# Antibody Fv design against a bacterial DUF2508 domain-containing protein

Target sequence: MFNRKKKKKRQEEERLIENIRDAHEEWRKLDRLMQQSIDPSEEGYRQLTVAKAKYFYLLREARIRNINAHS

Starting Fv, with VH and VL each numbered sequentially: VH: EVKLVESGGGLVQPGGSLRLSCATSGFTFDRYLMAWVRQPPGKALEWLAFIIKFLNLDTTDYSASVKGRFTISRDNSQSILYLQMNTLRAEDSATYYCARGGEDGPALEYWGQGTLVTVSA VL: QVLMTQTPLSLPVSLGDQASISCRSSQSLLVSKDLTQVEWYLQKPGQSPKLLIYKVSNRASGVPDRFSGSGSGTDFTLKISRVEAEDLGVYYCFQDTLVPYTFGGGTKLEIK

Predicted complex (target, then binder):
């Protein structure tokens, strides 16, 4: 029981880290596309802003859980 | 208590270089967006750059006025933010502030006291 | 780059007056509800800027409820319901919706 709680917590943190990496990649990809566009669409700006908000939300979750990728 | 302290300002000739530092304490530095903002004497605030460096994911962006000349960087182990300023011009003369972003976005919640940079011949 | 145009440049008031400061963006910042990021800062003489309002309408911690923010799209407003002496200084709007982020030109709130 005690070891199952530690394993489950680690699996949840690994999923959060993966989600942070995925959200960061999506945000930066959209940002590059919007910066290269001559006439950026309103939908493109909307998608960029949603992706940015998702990344910052997950970053806040990492702060709450005291996750550090360098440790 | 969140604390930000800029240093490294001074007098420099046009074409010169200067490195600003921002020592931070009172928060988990590596998880926050950090930014530089400047203000020429008697003029408006100007956002310059931000940096996020977390989970080996590095993100920086710059205003058009400094892109290619200035480099924002951070040392998460020492909790220090930097601004390397190259090819300085008279119009770069300003008070330079470091600032920390907010919990859920880049809104600048905490600001240092500023350090003065004067570029003159 | 998004230009943020503040009006008025100078706003003389009497203590106790209501004050209203406008900020207009050069392009729409309406991307979806609750995701528009516009801030208001106050800079008192000789001091660093202080965050008053974030994400259009949310008061920062410790900011009195006489300050309110509103707006969407291109038009954003800061209102002060009863100006006090501590409210005097230069107000800046800031958009952090679209990179590069930009400040408005400032509005000086001063006594008549």
């Amino acid at each position: 029981m005690f070891n199952r709680k530690k394993k489950k917590k680690r699996q949840e943190e690994e999923r959060l880290i993966e989600n942070i990496r995925d959200a960061h990649e999506e945000w930066r990809k959209l940002d590059r596309l919007m910066q290269q566009s001559i006439d950026p669409s309103e939908e493109g700006y909307r998608q960029l802003t949603v992706a940015k908000a998702k990344y910052f939300y997950l970053l806040r979750e990492a702060r709450i859980r005291n996750i550090n990728a360098h440790s | 208590e969140v604390k930000l302290v800029e240093s490294g300002g001074g007098l420099v000739q046009p074409g010169g270089s200067l490195r600003l530092s921002c020592a931070t304490s009172g928060f988990t530095f590596d998880r926050y967006l950090m930014a530089w903002v400047r203000q020429p004497p008697g003029k408006a605030l100007e956002w310059l750059a931000f940096i996020i460096k977390f989970l080996n994911l590095d993100t920086t962006d710059y205003s058009a006025s400094v892109k290619g000349r200035f480099t924002i960087s951070r040392d998460n182990s020492q909790s220090i933010l930097y601004l390397q300023m190259n090819t300085l011009r008279a119009e770069d003369s300003a008070t330079y502030y470091c600032a920390r972003g907010g919990e859920d976005g880049p809104a600048l919640e905490y600001w240092g006291q500023g350090t003065l940079v004067t570029v003159s011949a | 780059q998004v230009l943020m145009t503040q009006t008025p440049l100078s706003l003389p008031v009497s203590l106790g007056d209501q004050a209203s400061i406008s900020c207009r963006s050069s392009q729409s910042l309406l991307v979806s509800k609750d995701l528009t990021q516009v801030e208001w800062y106050l800079q008192k003489p000789g001091q660093s800027p202080k965050l008053l309002i974030y994400k259009v309408s949310n008061r920062a911690s410790g900011v009195p409820d006489r300050f309110s923010g509103s707006g969407s799209g291109t038009d954003f407003t800061l209102k002060i319901s009863r100006v006090e002496a501590e409210d005097l200084g230069v107000y800046y709007c800031f958009q952090d919706t679209l990179v590069p982020y930009t400040f408005g030109g400032g509005t000086k709130l001063e006594i008549k």

All structures and binding effects described here were computed, and none was measured.

1. VH Asp104Tyr/VL Leu35Asn was predicted to weaken binding relative to the starting design. VL Leu35 had packed against target Thr49 and Val50, while VH Asp104 only grazed target Phe56 and Arg63. The variant had no reliable pose, but polar asparagine may be a poor partner for the surface that leucine covered.

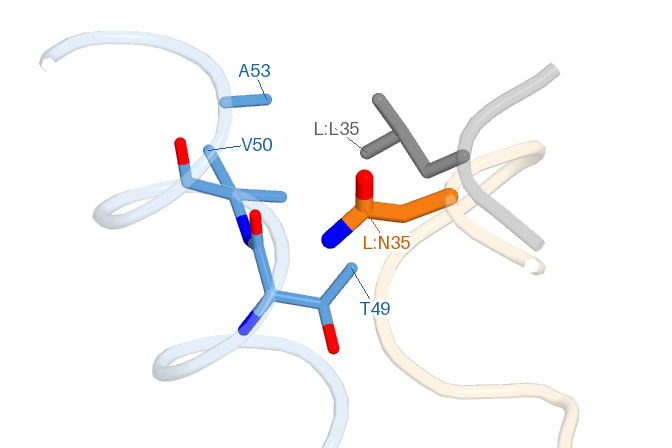
VL Leu35Asn overlaid on the earlier pose by target Thr49, Val50 and Ala53, with the old side chain gray, the new one orange and target residues blue. These views use one predicted model apiece and draw its polar contacts as dashes; the description keeps to bonds found in a majority of the models.

2. VH Leu33Ile/VH Asp104Ala/VL Val99Ala made no appreciable difference to the prediction and was not kept. In a shifted pose, VH Ile33 lost the leucine's packing on target Phe56, and VH Ala104 remained peripheral. VL Ala99 gained packing and a backbone hydrogen bond at target Lys52. Elsewhere, new contacts from CDR-H2 may have offset packing lost between CDR-H1 and target Arg63.

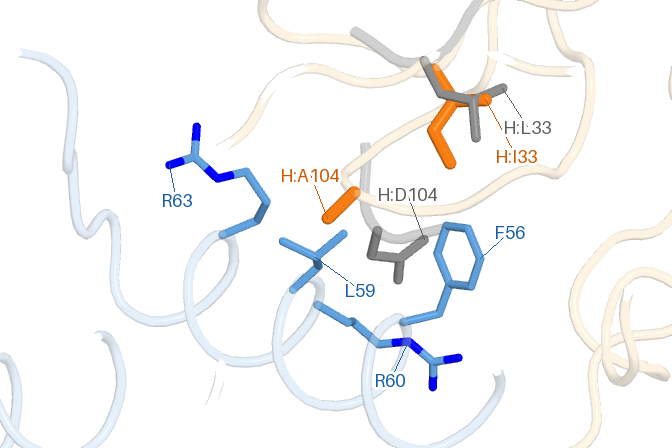
VH Asp104Ala and Leu33Ile near target Phe56, Arg60 and Arg63, with the old binder overlaid on the new pose.

3. VH Leu55Lys/VL Leu35Arg/VL Leu98Asn came out behind in the prediction. All three leucines had packed against the target: VH Leu55 on Ile20 and Ala69, VL Leu35 on Thr49 and Val50, and VL Leu98 on Tyr45. No dependable pose emerged, though putting charged or polar groups on three largely nonpolar patches is a plausible cause.

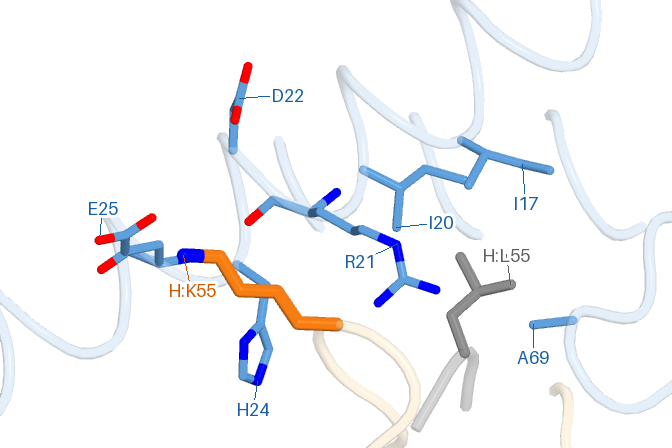
VH Leu55Lys overlaid on the earlier pose near target Ile20, Arg21 and Ala69.

4. VH Tyr32Phe/VL Leu30Phe/VL Leu35Phe was computed to be unfavorable. VH Tyr32 had rested on target Arg63, VL Leu30 had skimmed target Glu42, and VL Leu35 had covered target Thr49 and Val50. The new pose was too uncertain to show whether the missing hydroxyl or the bulkier CDR-L1 mattered.

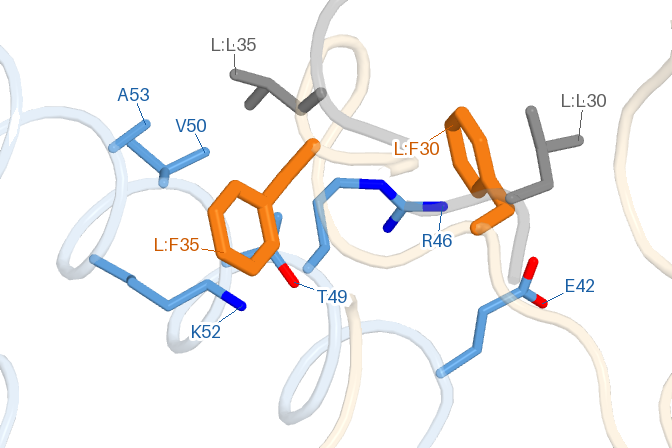
VL Leu35Phe and Leu30Phe overlaid on the earlier pose near target Glu42, Thr49 and Val50.

5. For VH Leu33Ile/VH Phe54Trp/VL Gln27Lys, the predicted effect was neutral, and the starting design stayed in place. VH Ile33 still packed on target Phe56. The larger ring of VH Trp54 kept target Leu59 and Ala62 and also reached Ile20 and Ala69, while VL Lys27 packed against and hydrogen-bonded to target Tyr45. The added contacts brought no net benefit.

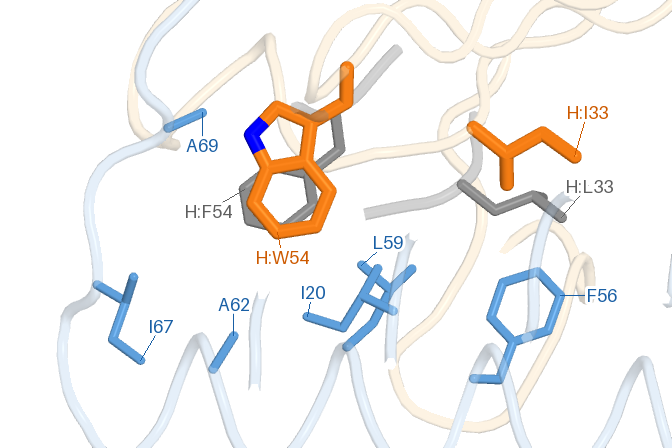
VH Phe54Trp and Leu33Ile beside target Ile20, Phe56, Leu59 and Ala62.

6. VH Arg31Tyr/VL Leu98Tyr was predicted to strengthen binding greatly and became the current lead. VH Tyr31, in CDR-H1, gave up the arginine's contacts with target Asn66 but packed on Ala62, Arg63 and Ile67, retaining hydrogen bonds to Arg63 and Ile67. A broad, neutral ring probably suits this partly nonpolar, positively charged patch better than another cation. VL Tyr98 packed on target Tyr45, as leucine had. Neither replacement was tested alone, so their shares of the gain are unknown.

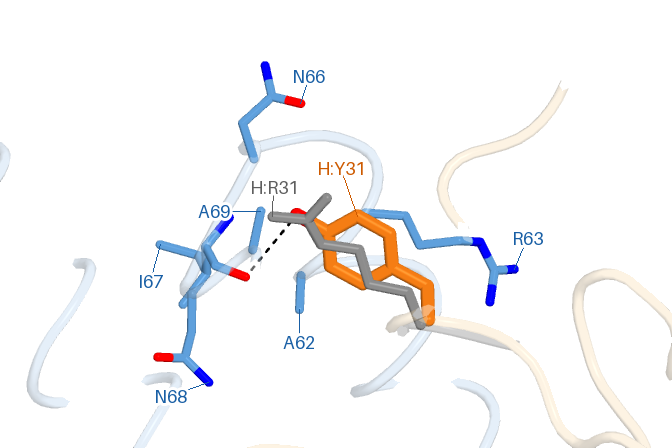
VH Arg31Tyr beside target Ala62, Arg63, Asn66 and Ile67.

7. VH Ile52Val/VH Pro106Ser/VL Gln37Leu fell far behind the current lead in the prediction. VH Ile52 had packed on target Trp27, Tyr55 and Phe56, and VH Pro106 on Phe56. VL Gln37 had no consistent target contact. Two side chains facing the target's aromatic patch were trimmed, but without a trustworthy pose the cause remained open.

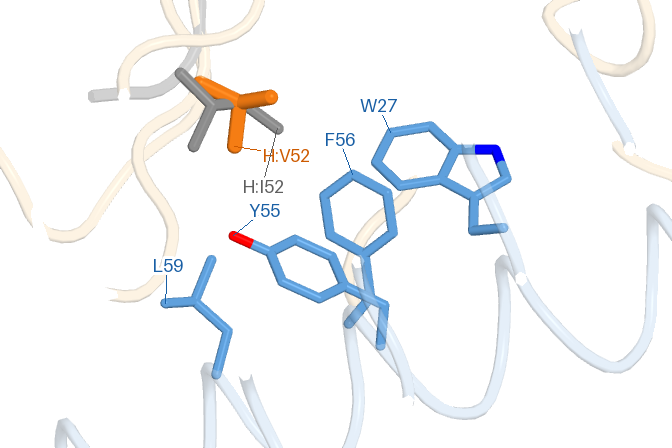
VH Ile52Val overlaid on the earlier pose near target Trp27, Tyr55 and Phe56.

8. VH Glu103Asp/VH Pro106Ser/VL Val99Pro was predicted to destabilize the complex severely. VH Glu103 had formed a salt bridge and a backbone hydrogen bond with target Arg63, whereas aspartate hardly reached it, perhaps because it is one carbon shorter. VH Ser106 lost the packing on target Phe56. VL Pro99 met target Lys52 and Phe56, but the Fv sat in a different pose.

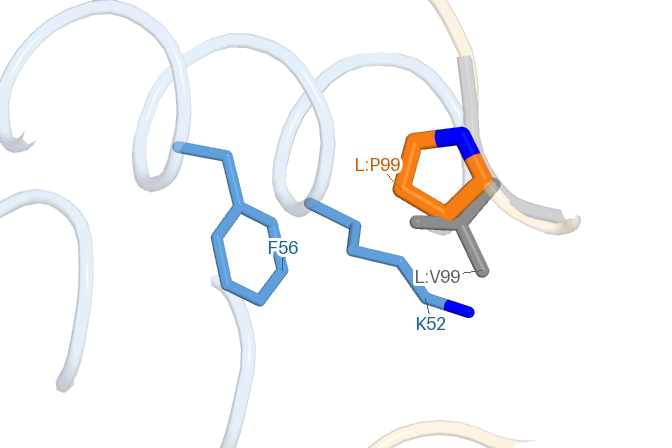
VL Val99Pro by target Lys52 and Phe56, with the old binder overlaid on the new pose.

9. The predicted effect of VH Ile52Val/VH Asp58Glu/VH Pro106Ser was positive, and this variant became the current lead. VH Val52 kept target Trp27 and Phe56 but not Tyr55, and VH Ser106 made no lasting contact. VH Glu58 just reached target His24 and Arg28, where a longer acidic side chain may be welcome. VH Tyr31 gained target Leu59, and framework VH Asp61 hydrogen-bonded to target Gln35. Since Ile52Val and Pro106Ser also appeared in trial 7, the contrast points to VL Gln37Leu being harmful, VH Asp58Glu being helpful, or both.

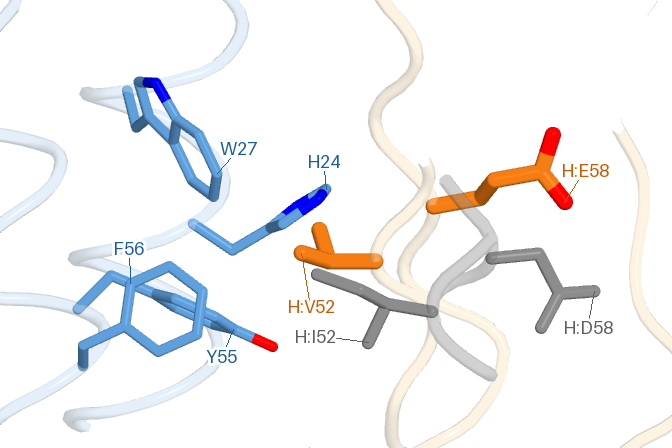
VH Ile52Val and Asp58Glu near target His24, Trp27, Tyr55 and Phe56.

10. VH Lys53Asn/VL Leu30Ile/VL Ala60Phe came out ahead in the prediction and was carried forward as the current lead. VH 53 and VL 60 had no stable target contact before or after, and VL 30 only brushed target Arg46. Elsewhere, VH Phe54 regained packing on target Ala62, lost in the previous trial, and the VH Leu57 backbone hydrogen-bonded to target His24. The replaced residues' own contacts do not explain the gain, which may have come from subtle changes in loop shape.

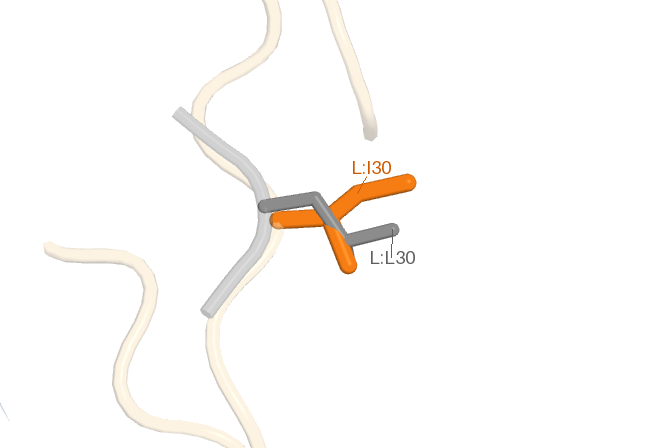
VL Leu30Ile, with no target residue near enough to be drawn.

11. VH Asp30Pro/VL Leu35Met/VL Tyr98Arg was computed to be highly unfavorable. VL Tyr98 had packed on target Tyr45 and Arg46, but arginine lay against Gln35 instead. VL Met35 traded target Val50 and Ala53 for Thr49 and Lys52, and VH Pro30 packed on target Ala69. The pose shifted, and VH Phe50 and Val52 both lost target Trp27, which probably outweighed the new contacts.

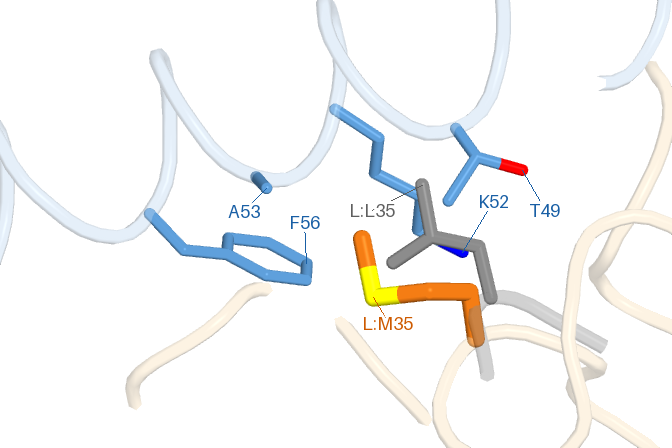
VL Leu35Met near target Thr49, Lys52 and Ala53, with the old binder overlaid on the new pose.

12. With VH Leu57Phe/VL Leu35Arg/VL Tyr98Arg, the predicted effect was negative. VH Phe57 kept target Arg21 and His24 but lost Ile20. VL Arg35 packed on target Thr49 in place of Val50 and Ala53, and VL Arg98 held target Tyr45 but not Arg46. Two added cations may be poorly tolerated along a helix that already presents Arg46 and Lys52.

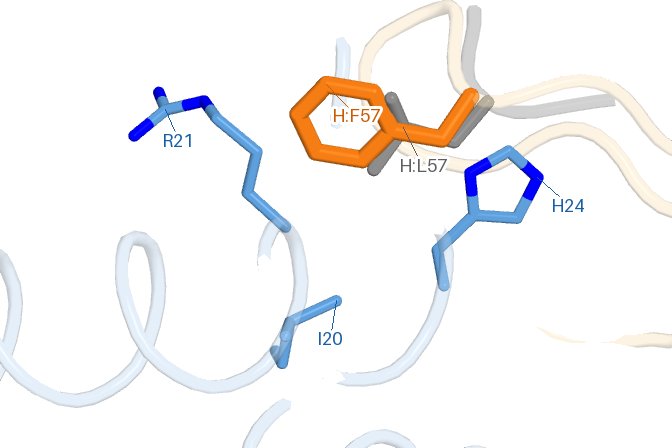
VH Leu57Phe beside target Ile20, Arg21 and His24.

13. VH Tyr31His/VH Leu55Pro/VL Tyr101Phe was predicted to weaken binding sharply. The smaller VH His31 no longer reached target Leu59, and VL Phe101 lacked the hydroxyl for the hydrogen bond to target Lys52. VH Pro55 added packing on target Ile20 and Arg21, but the pose moved and other VH contacts with target His24, Trp27 and Gln35 disappeared. The cost may have been spread across these sites.

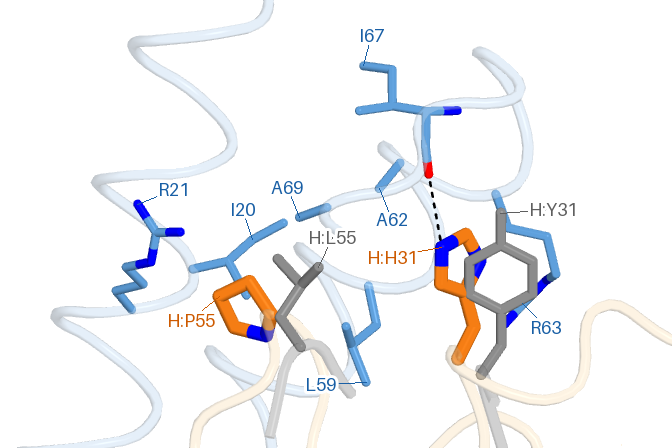
VH Tyr31His and Leu55Pro near target Ile20, Arg21, Leu59 and Arg63.

14. VH Tyr32Leu/VH Phe54Tyr/VL Asp96Tyr finished well behind the current lead in the prediction. VH Tyr32 had packed on target Arg63, and VH Phe54 on target Ile20, Leu59 and Ala62. VL Asp96 had only grazed target Lys52. The variant could not be placed reliably, but a hydroxyl at VH 54 may be hard to bury among aliphatic side chains.

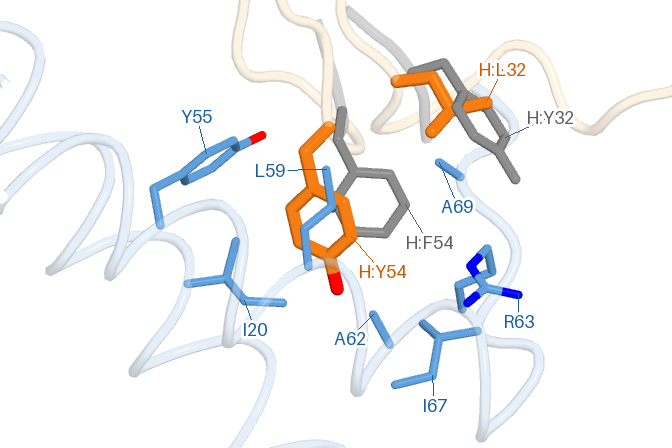
VH Phe54Tyr and Tyr32Leu overlaid on the earlier pose near target Ile20, Leu59, Ala62 and Arg63.

15. VH Tyr31Arg/VH Phe54Tyr/VH Glu103Tyr had a large negative predicted effect. VH Glu103 had formed salt bridges with target Arg60 and Arg63, and VH Tyr31 and Phe54 had both packed on target Leu59 and Ala62. No pose was dependable. Removing the acid while restoring a cation probably left the Fv poorly matched to this basic patch.

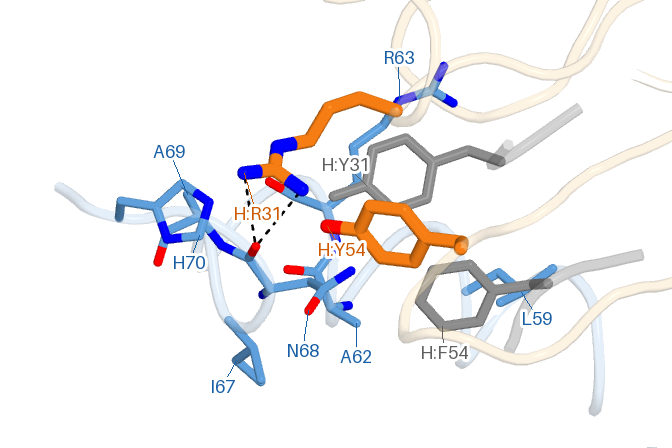
VH Phe54Tyr and Tyr31Arg near target Leu59, Ala62, Arg63 and Ile67.

16. VH Asp30Ile/VH Asp104Val/VL Thr97Leu was predicted to destabilize the complex. VH Ile30 gained packing on target Asn68, and VH Val104 stayed marginal. VL Leu97 packed on target Thr49, replacing a backbone hydrogen bond. Despite some gains elsewhere, CDR-H2 lost two backbone hydrogen bonds to target His24 and one contact with Trp27, suggesting that added hydrophobic packing did not make up for them.

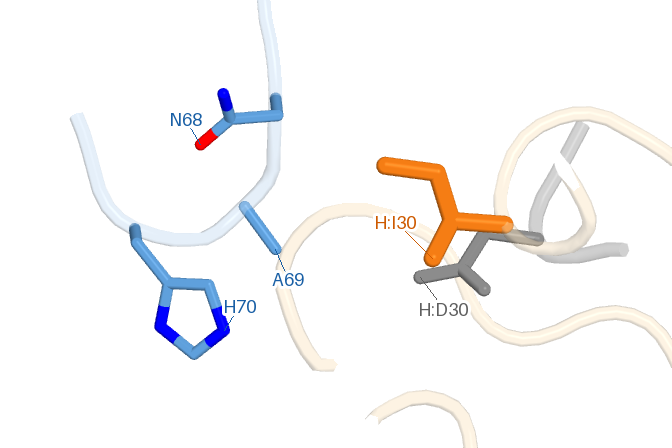
VH Asp30Ile near target Asn68, Ala69 and His70.

17. VH Leu33Val/VH Asp104Pro/VH Gly105Ser was computed to be strongly unfavorable. VH Val33 still packed on target Phe56, and VH Pro104 touched it as lightly as aspartate had. VH Ser105 lost the glycine's backbone hydrogen bond to target Lys52. Adding proline and removing glycine may have restricted the CDR-H3 backbone, although the modest contact changes do not fully explain so large a drop.

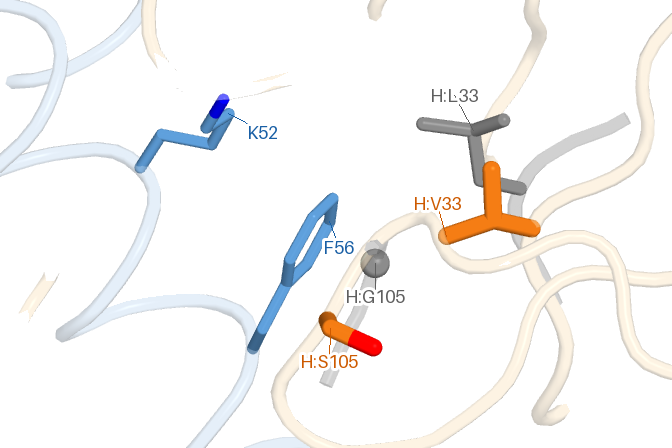
VH Leu33Val and Gly105Ser beside target Lys52 and Phe56.

18. VH Asp30Met/VL Tyr98Ile/VL Val99Trp came out behind in the prediction. VH Met30 reached target Asn68 and VL Trp99 reached target Gln35, while VL Ile98 kept target Tyr45 but lost Arg46. Hydrogen bonds from VH Glu58 to target His24 and from VH Lys67 to target Gln35 also disappeared. Again, new packing at the edges apparently failed to cover the losses.

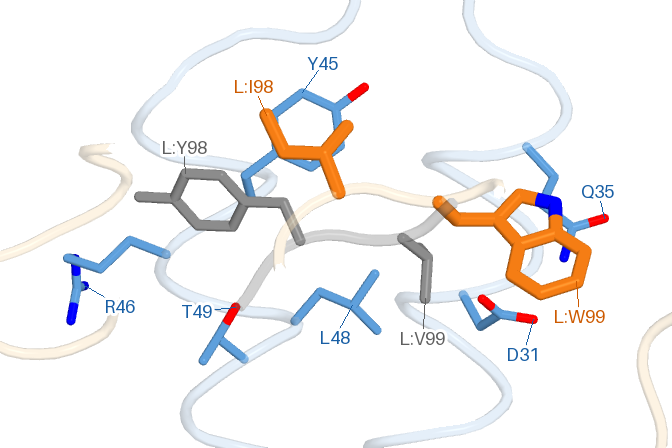
VL Tyr98Ile and Val99Trp near target Gln35, Tyr45 and Arg46.

The best design overall came from trial 10. It carried VH Arg31Tyr/Ile52Val/Lys53Asn/Asp58Glu/Pro106Ser and VL Leu30Ile/Ala60Phe/Leu98Tyr, had a confidently modelled interface, and was predicted to bind far more strongly than the starting Fv.

Final sequence: VH: EVKLVESGGGLVQPGGSLRLSCATSGFTFDYYLMAWVRQPPGKALEWLAFIVNFLNLETTDYSASVKGRFTISRDNSQSILYLQMNTLRAEDSATYYCARGGEDGSALEYWGQGTLVTVSA VL: QVLMTQTPLSLPVSLGDQASISCRSSQSLIVSKDLTQVEWYLQKPGQSPKLLIYKVSNRFSGVPDRFSGSGSGTDFTLKISRVEAEDLGVYYCFQDTYVPYTFGGGTKLEIK

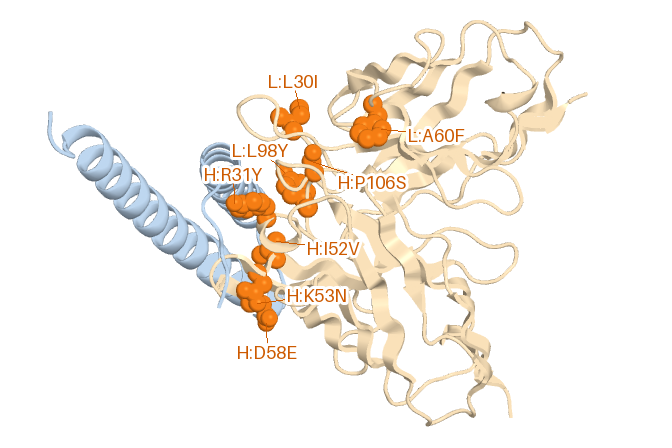
The final complex, with the target pale blue, the binder pale orange and side chains that differ from the start shown as orange spheres.

Replacements were always tested in groups, so preferences at single positions are inferences. The predictions favor a nonpolar center, with VH Leu33, Phe50 and Val52 covering target Trp27 and Phe56, and VH Phe54 and Leu57 against the patch around target Ile20. Around target Arg63 they favor tyrosines at VH 31 and 32, with a glutamate at VH 103 long enough to pair with both Arg60 and Arg63. On VL they favor Leu35 against target Val50 and Ala53, and Tyr98 against target Tyr45 and Arg46. Hydrogen bonds complete the modelled interface: VH 57 to 59 with target His24, the VH framework with target Gln35, and VH Gly105 and VL Tyr101 with target Lys52.

The predictions argue against cations at VH 31, VL 35 or VL 98, tyrosine at VH 54, loss or shortening of VH Glu103, and a stiffer backbone at VH 104 and 105. Extra hydrophobic bulk at the rim brought no predicted benefit when contacts with target His24 or Trp27 were lost along the way.